Target, a bacterial thioredoxin domain-containing protein: MALTESTMMALQSAAPDFTLPSTDGGSVSLNDFSDAKGLAVFFICNHCPYVIHIAPALAKIAKEYQTKGIAFVAISSNDTEGYPADSFDMMKVEKEKQGYSFPYLWDEDQTVAKAYSAACTPDIYVFDADKKLAYRGQFDDTRPHRISSGNYDSDKTPATGKDLCEALDLIAEGKPVPENQVPSMGCNIKWKEGNQPDYFG

Starting design, an 83-residue minibinder: GELAALLAKGAYQAYRNDEVQKLFLKFIKETLKKNPKVSAEELALRFTAEMEAKSGKPWTLKEFREHFKYAPLLAAVILKQLR

A model of the two together, with the target as the first chain:
């Protein structure tokens, strides 16, 4: 696993479009969220320790902020040939186990990840009501604690979502988010062979 | 060792791990070379037995069943990709 930081997409960028298969059936597109006060887009996967670390808090936070008009969507862009635990069928299992209240979408050809310049999991993008980027940064400052190769503890420093929630509060109120934002960090997105973007590395 | 500690955390967490996935992929690819018609269930059973061996101790029936719970689903996903 290579720890990778977000590329930090320029604030006020228009949300890149998507239309992707949902684990709930059918497809979900950006336009489905046109009425939301904010839209949080998460690049995640099933296997990354940094995603596993935040997943319970993400599930809880999403339910809370959906009541405040913030929509959530998660996108998995990892190569499923090398990482079958991240496959579409396994995404259905993960959504059920974590209780994700939002669509979990499959970016099979990785074009949506490239459109967002997404680099890691989790990689977090929150758009305001006009679908302009207001926040891209870390979930919080907690980290999974590495015990050994591939073995992490998340119980000693459980995720809180502090940085995300501060941004979401402001966006829900129609207020600007401060620009001093700390990059998200996680596992690199697992690009298909020959499909690595220019910013990979 | 380290793999044994990961396996002790439970099957779902173990089968999401990078190293376990790579081992399973390698195991399936090698088995398909010798038996192209092997079932997902047979692959899962044999791989679960290999993970038990790598854990450094025999598993109870309950432990074995827990690890076997996710292996057939993952094997089926891998076979669909390779076939």

The site comprised the target's Thr80–Ala85 stretch, a patch formed by Asn46, His47, Ile52 and the helix bearing Glu94, and the Ser148–Tyr152 segment. All structures and binding outcomes were computed, and none was measured experimentally. Each mutant of the binder was built on and compared with the current lead, initially the starting design.

The first mutant combined p.Leu6His, p.Asp18Leu and p.Gln81Leu. Leu6 had grazed target Gly150, while Asp18 and Gln81 had hydrogen-bonded to target His47 and the Thr80 backbone, respectively. Following these mutations, predicted binding was greatly reduced. No reliable pose emerged, possibly because leucine side chains cannot supply either hydrogen bond.

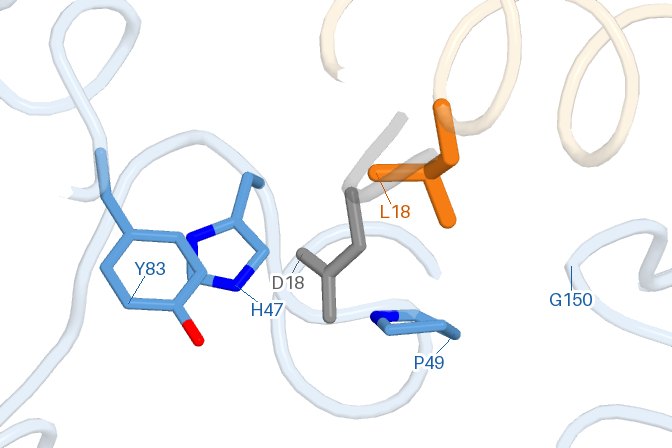
The p.Asp18Leu mutation overlaid on the earlier pose, with the old side chain gray, the new orange, and target residues including His47 and Tyr83 blue. The close-ups each come from a single predicted structure, whose polar contacts are dashed; a bond that most other predictions lack is treated as absent in the text.

Next came p.Asn17Ile, p.Ile78Trp and p.Gln81Arg. Asn17 and Gln81 had hydrogen-bonded to the target backbone at Gly150 and Thr80, and Ile78 had rested against target Pro84. This mutant's predicted affinity sank far below the current lead's. Its placement was uncertain; lost hydrogen bonds or tryptophan's bulk may have contributed.

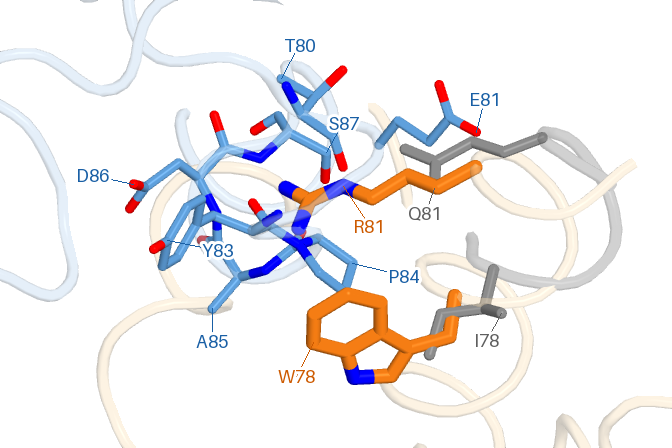
The p.Gln81Arg and p.Ile78Trp mutations on the earlier pose, near target Thr80, Glu81 and Pro84.

The mutations p.Gln21Phe, p.Leu74Trp and p.Ile78Val altered residues surrounding target Pro84; Gln21 had also hydrogen-bonded to the target's Ala85 backbone. In this binder, they sharply reduced modelled binding. No dependable complex resulted, perhaps because the aromatic rings crowded a closely fitted surface.

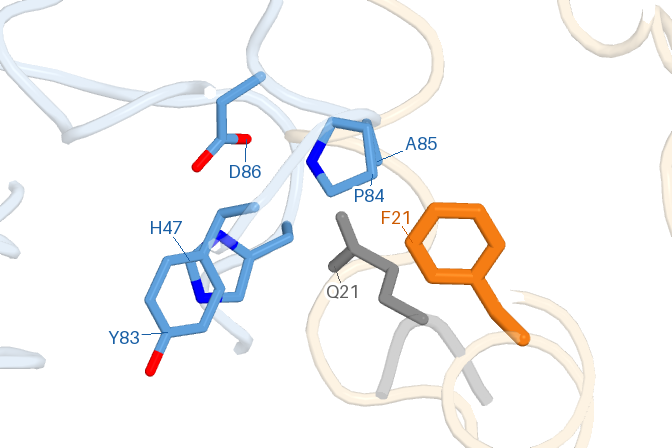
The p.Gln21Phe mutation on the earlier pose, near target Tyr83, Pro84 and Ala85.

In helix 3, p.Leu25Ile changed another residue lying against target Pro84. It was a predicted winner for binding and was carried forward. Ile25 kept that contact, and binder Gln81 gained one with target Glu81. Branching closer to the backbone may have refined the fit while preserving hydrophobicity.

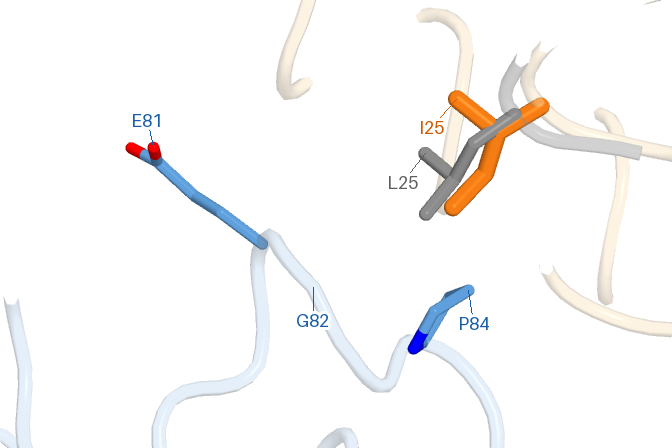
The p.Leu25Ile mutation beside target Glu81, Gly82 and Pro84.

Another mutant carried p.Lys9Tyr, p.Ala11Ser and p.Ile25Arg. Lys9 had hydrogen-bonded to target Asn151 and the Tyr152 backbone, Ala11 had lacked a stable contact, and Ile25 had touched target Pro84. The combination was predicted to render the binder less potent at binding. Its pose was unresolved; losing lysine's bonds or placing a charge against proline could have been responsible.

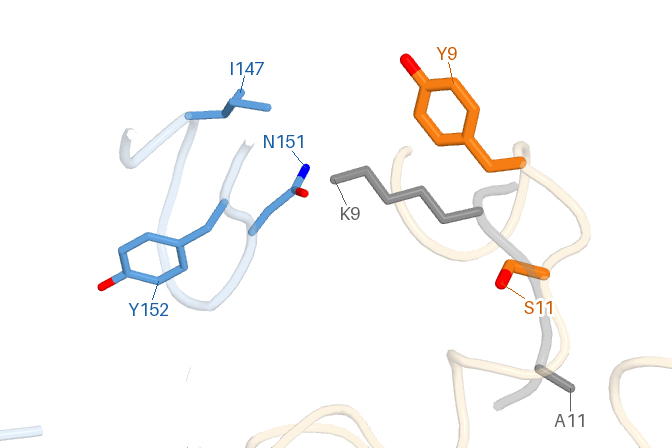
The p.Lys9Tyr and p.Ala11Ser mutations on the earlier pose, near target Ile147, Asn151 and Tyr152.

On its own, p.Ile25Lys replaced the same neighbour of target Pro84. Following this mutation, computed binding fell steeply. No trustworthy pose remained, consistent with the proline ring favoring a nonpolar partner over a long, charged one.

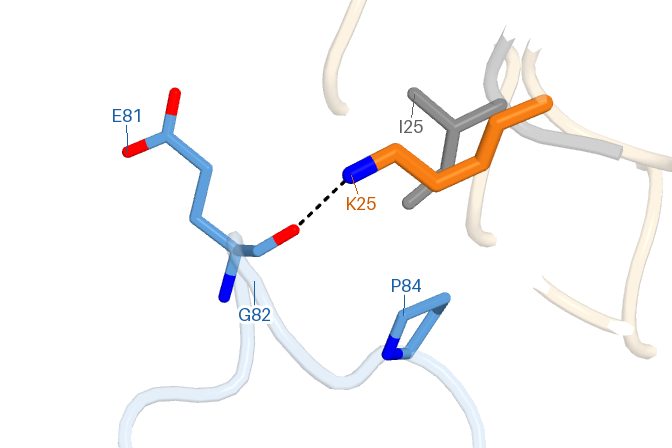
The p.Ile25Lys mutation with target Glu81, Gly82 and Pro84.

The mutations p.Leu6Glu, p.Asp18Ala and p.Leu74Lys replaced residues that had, respectively, brushed Gly150, hydrogen-bonded to His47 and leaned on Pro84 of the target. Expected affinity dropped far below that of the current lead. The binder could not be placed reliably, plausibly because a polar anchor was removed and nonpolar positions became charged.

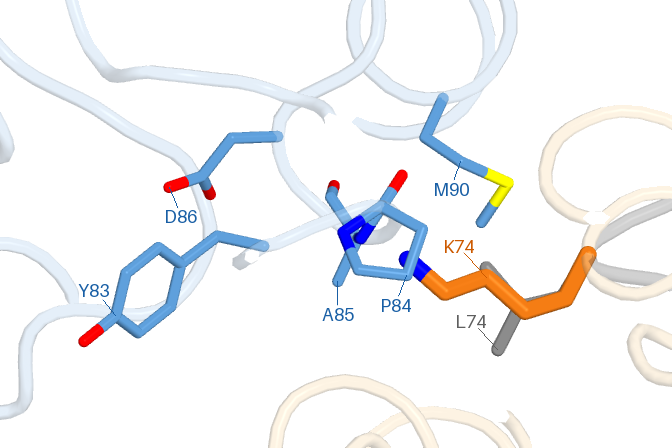
The p.Leu74Lys mutation on the earlier pose, near target Pro84, Ala85 and Met90.

In helix 1, p.Glu2Leu changed a residue resting on target Ser148. It did not appreciably alter predicted binding and was not retained. Leu2 met target Asn151 instead, and binder Gln81 lost its contact with target Glu81. The negative charge at position 2 therefore seemed dispensable.

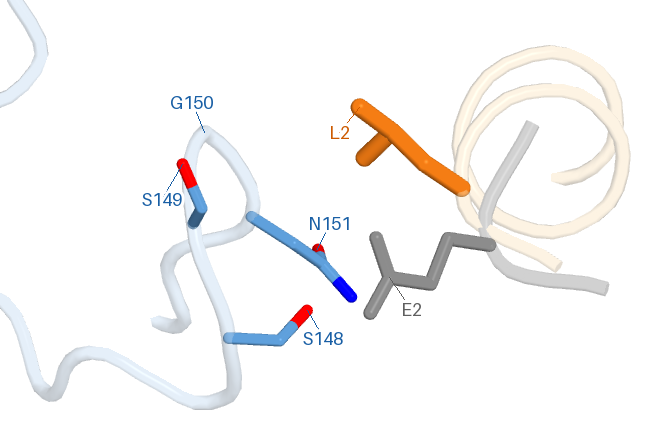
The p.Glu2Leu mutation beside target Ser148 and Asn151.

The next mutant joined p.Leu6Ile, p.Asn17His and p.Leu73Phe. Leu6 had skimmed target Gly150, Asn17 had bonded to that glycine's backbone, and Leu73 had touched target Met90. The set was a predicted loser for binding. Without a settled pose, the contacts offered no explanation.

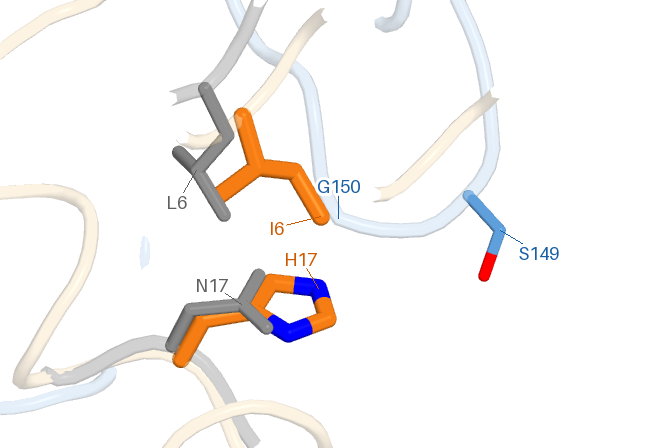
The p.Asn17His and p.Leu6Ile mutations with target Ser149 and Gly150.

The mutations p.Arg16Asn, p.Asp18Glu and p.Leu61Lys followed. Arg16 had contacted target Asn46, His47 and Ile52, with a hydrogen bond to the Asn46 backbone and a salt bridge to Glu94. Asp18 had bonded to target His47, and Leu61 had made no persistent target contact. Modelling suggested that the set rendered the binder more potent at binding, and this mutant became the current lead.

Asn16 touched only target His47. Glu18 kept the hydrogen bond, lay against target His47 and Tyr83, and formed a salt bridge with target Lys190, while binder Tyr12 gained contact with target Ile52 and a hydrogen bond to target Gln98. Glutamate's longer reach may have helped, although no mutation was tested in isolation.

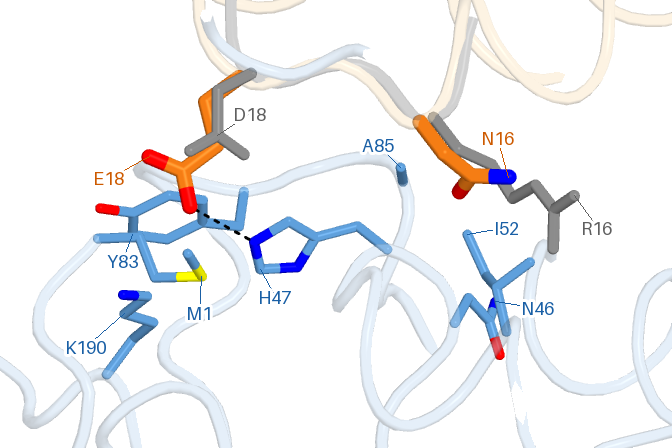
The p.Arg16Asn and p.Asp18Glu mutations among target His47, Ile52, Tyr83 and Lys190.

The mutation p.Leu6Gln replaced a leucine that now sat against target Asn151. Following it, predicted binding was much weaker. Gln6 and Asn16 gained hydrogen bonds to the target backbone at Gly150 and Asn46, but binder Tyr12 lost target Ile52 and Gln98. The added bonds apparently did not compensate for the lost contacts.

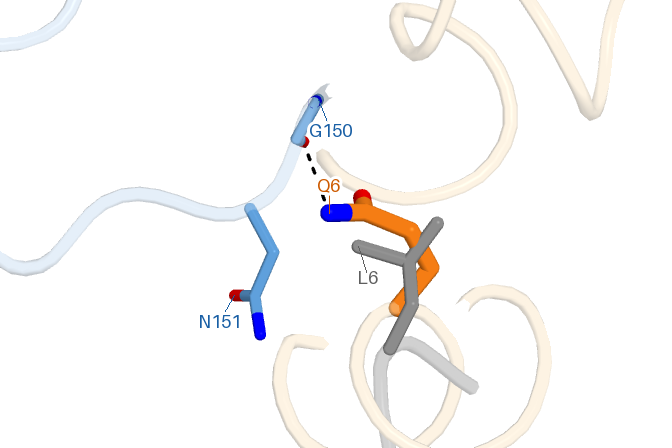
The p.Leu6Gln mutation beside target Gly150 and Asn151.

With p.Lys9Glu, charge was reversed at a residue that had touched target Asn151 and bonded to the target's Tyr152 backbone. Modelled affinity sank below the current lead's. Glu9 only grazed Asn151, probably because glutamate is shorter and cannot donate a hydrogen bond to a backbone carbonyl.

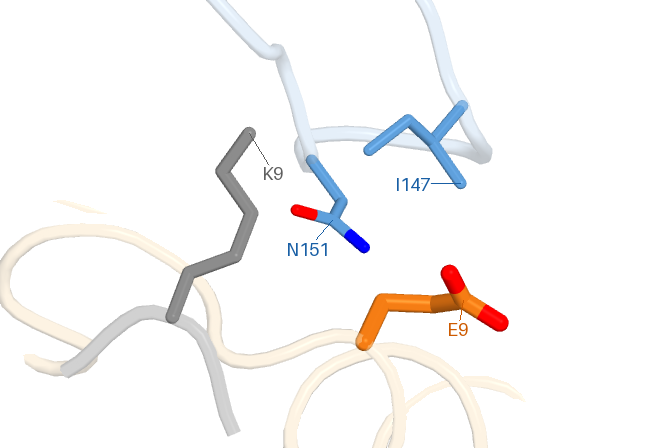
The p.Lys9Glu mutation near target Ile147 and Asn151, with the old binder overlaid on the new pose.

The mutation p.Glu2His revisited the neighbour of target Ser148. In this binder, it strongly reduced computed binding. His2 scarcely reached target Ser148 and Ser149, and binder Tyr12 lost its bond to target Gln98. Because leucine had been tolerated in an earlier lead, a poorly fitting ring seemed a likelier cause than lost charge.

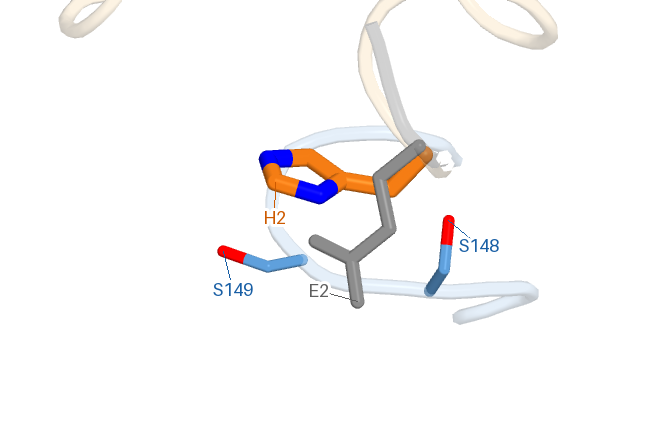
The p.Glu2His mutation beside target Ser148 and Ser149.

A further mutant combined p.Tyr12Gln, p.Leu73Val and p.Val77Leu. Tyr12 had lain against target Ile52, Glu94 and Lys97, hydrogen-bonding to Glu94 and Gln98. Leu73 had brushed target Met90 and Val93, and Val77 had met target Pro84 and Ser87. The set was a heavy loser for predicted binding. No convincing pose was found; loss of the aromatic ring was a plausible but unisolated cause.

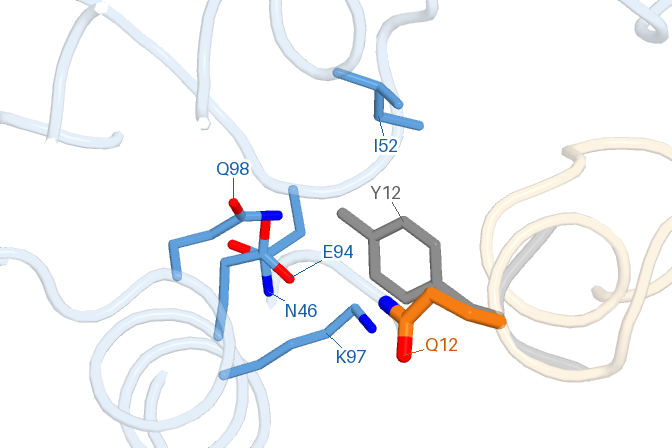
The p.Tyr12Gln mutation on the earlier pose, near target Ile52, Glu94, Lys97 and Gln98.

In helix 5, p.Leu74Tyr enlarged a residue touching target Pro84. It was expected to render the binder less potent at binding than the current lead. Tyr74 additionally reached target Ala85 and Met90, while binder Tyr12 gained target Val93 but lost Ile52 and Gln98. The larger ring may have shifted the binder at Tyr12's expense.

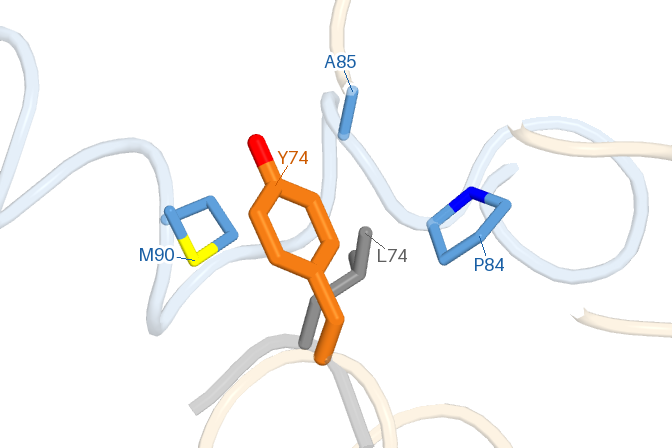
The p.Leu74Tyr mutation beside target Pro84, Ala85 and Met90.

In helix 2, p.Asn16Glu replaced a residue resting on target His47. Following this mutation, modelled binding was reduced. Glu16 lay close to target Glu94, and binder Tyr12 lost its packing against target Ile52 and Glu94 and its bond to Gln98. Repulsion between the carboxylates was the likely reason.

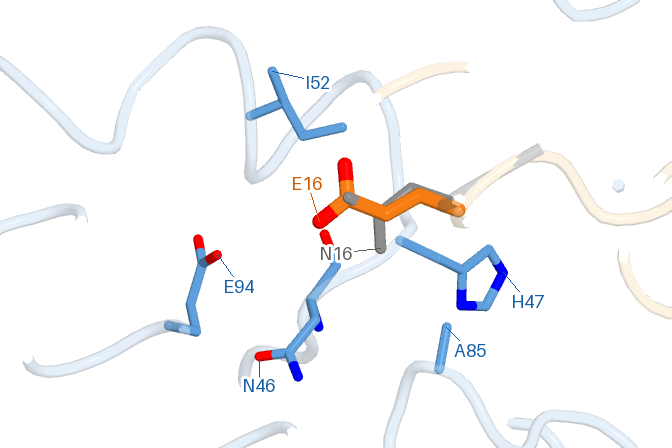
The p.Asn16Glu mutation near target His47, Ile52 and Glu94.

The mutation p.Pro72Ala changed a helix 5 residue with no sustained target contact. Predicted affinity rose far above the current lead's, and the mutation was kept. Ala72 likewise made no stable contact, but binder Leu74 now also reached target Ala85 and Met90. Binder Lys9 and Tyr70 lost packing against target Asn151 and Val93, respectively. Proline interrupts helical hydrogen bonding, so alanine may have let the helix seat better.

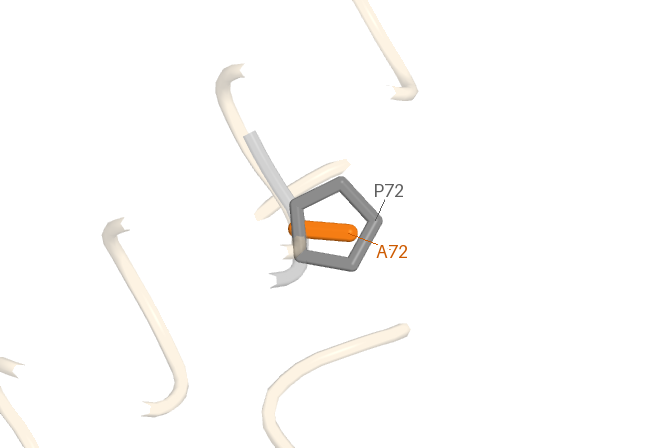
The p.Pro72Ala mutation, with no target residue near enough to draw.

The best design carried p.Arg16Asn, p.Asp18Glu, p.Leu25Ile, p.Leu61Lys and p.Pro72Ala. Its interface was confidently modelled, and it was predicted to bind far better than the starting design.

Final design: GELAALLAKGAYQAYNNEEVQKLFIKFIKETLKKNPKVSAEELALRFTAEMEAKSGKPWTKKEFREHFKYAALLAAVILKQLR

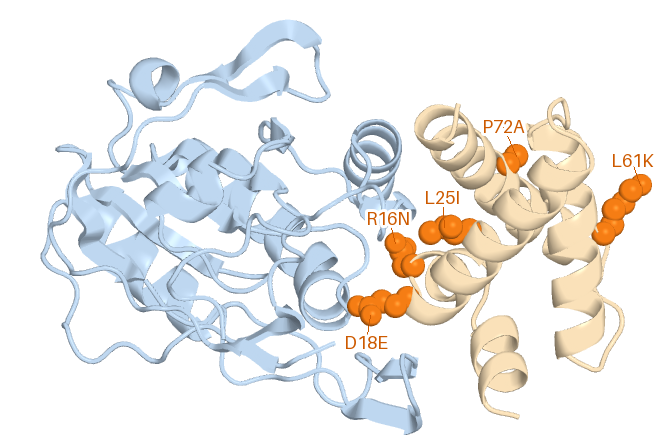
The final complex, with the target pale blue, the binder pale orange and side chains differing from the start as orange spheres.

Overall, the predictions favored aliphatic binder residues around target Pro84 (Ile25, Leu74, Val77 and Ile78), with alanine rather than proline at position 72 of the supporting helix. In the favored interface, binder Tyr12 spanned target Ile52 and the Glu94 helix, and a small, neutral Asn16 accompanied an acidic Glu18 that reached target His47 and Lys190. Along the target's Ser148–Tyr152 segment, the preferred binder residues were glutamate or leucine at position 2, nonpolar Leu6 and the hydrogen-bond donor Lys9. The binder amides Asn17, Gln21 and Gln81 bonded to the target backbone, although none was varied alone. The predictions disfavored histidine at binder position 2, glutamine at 6, glutamate at 9 or 16, positive charge at 25 and a large aromatic ring at 74, even where a mutation added contacts.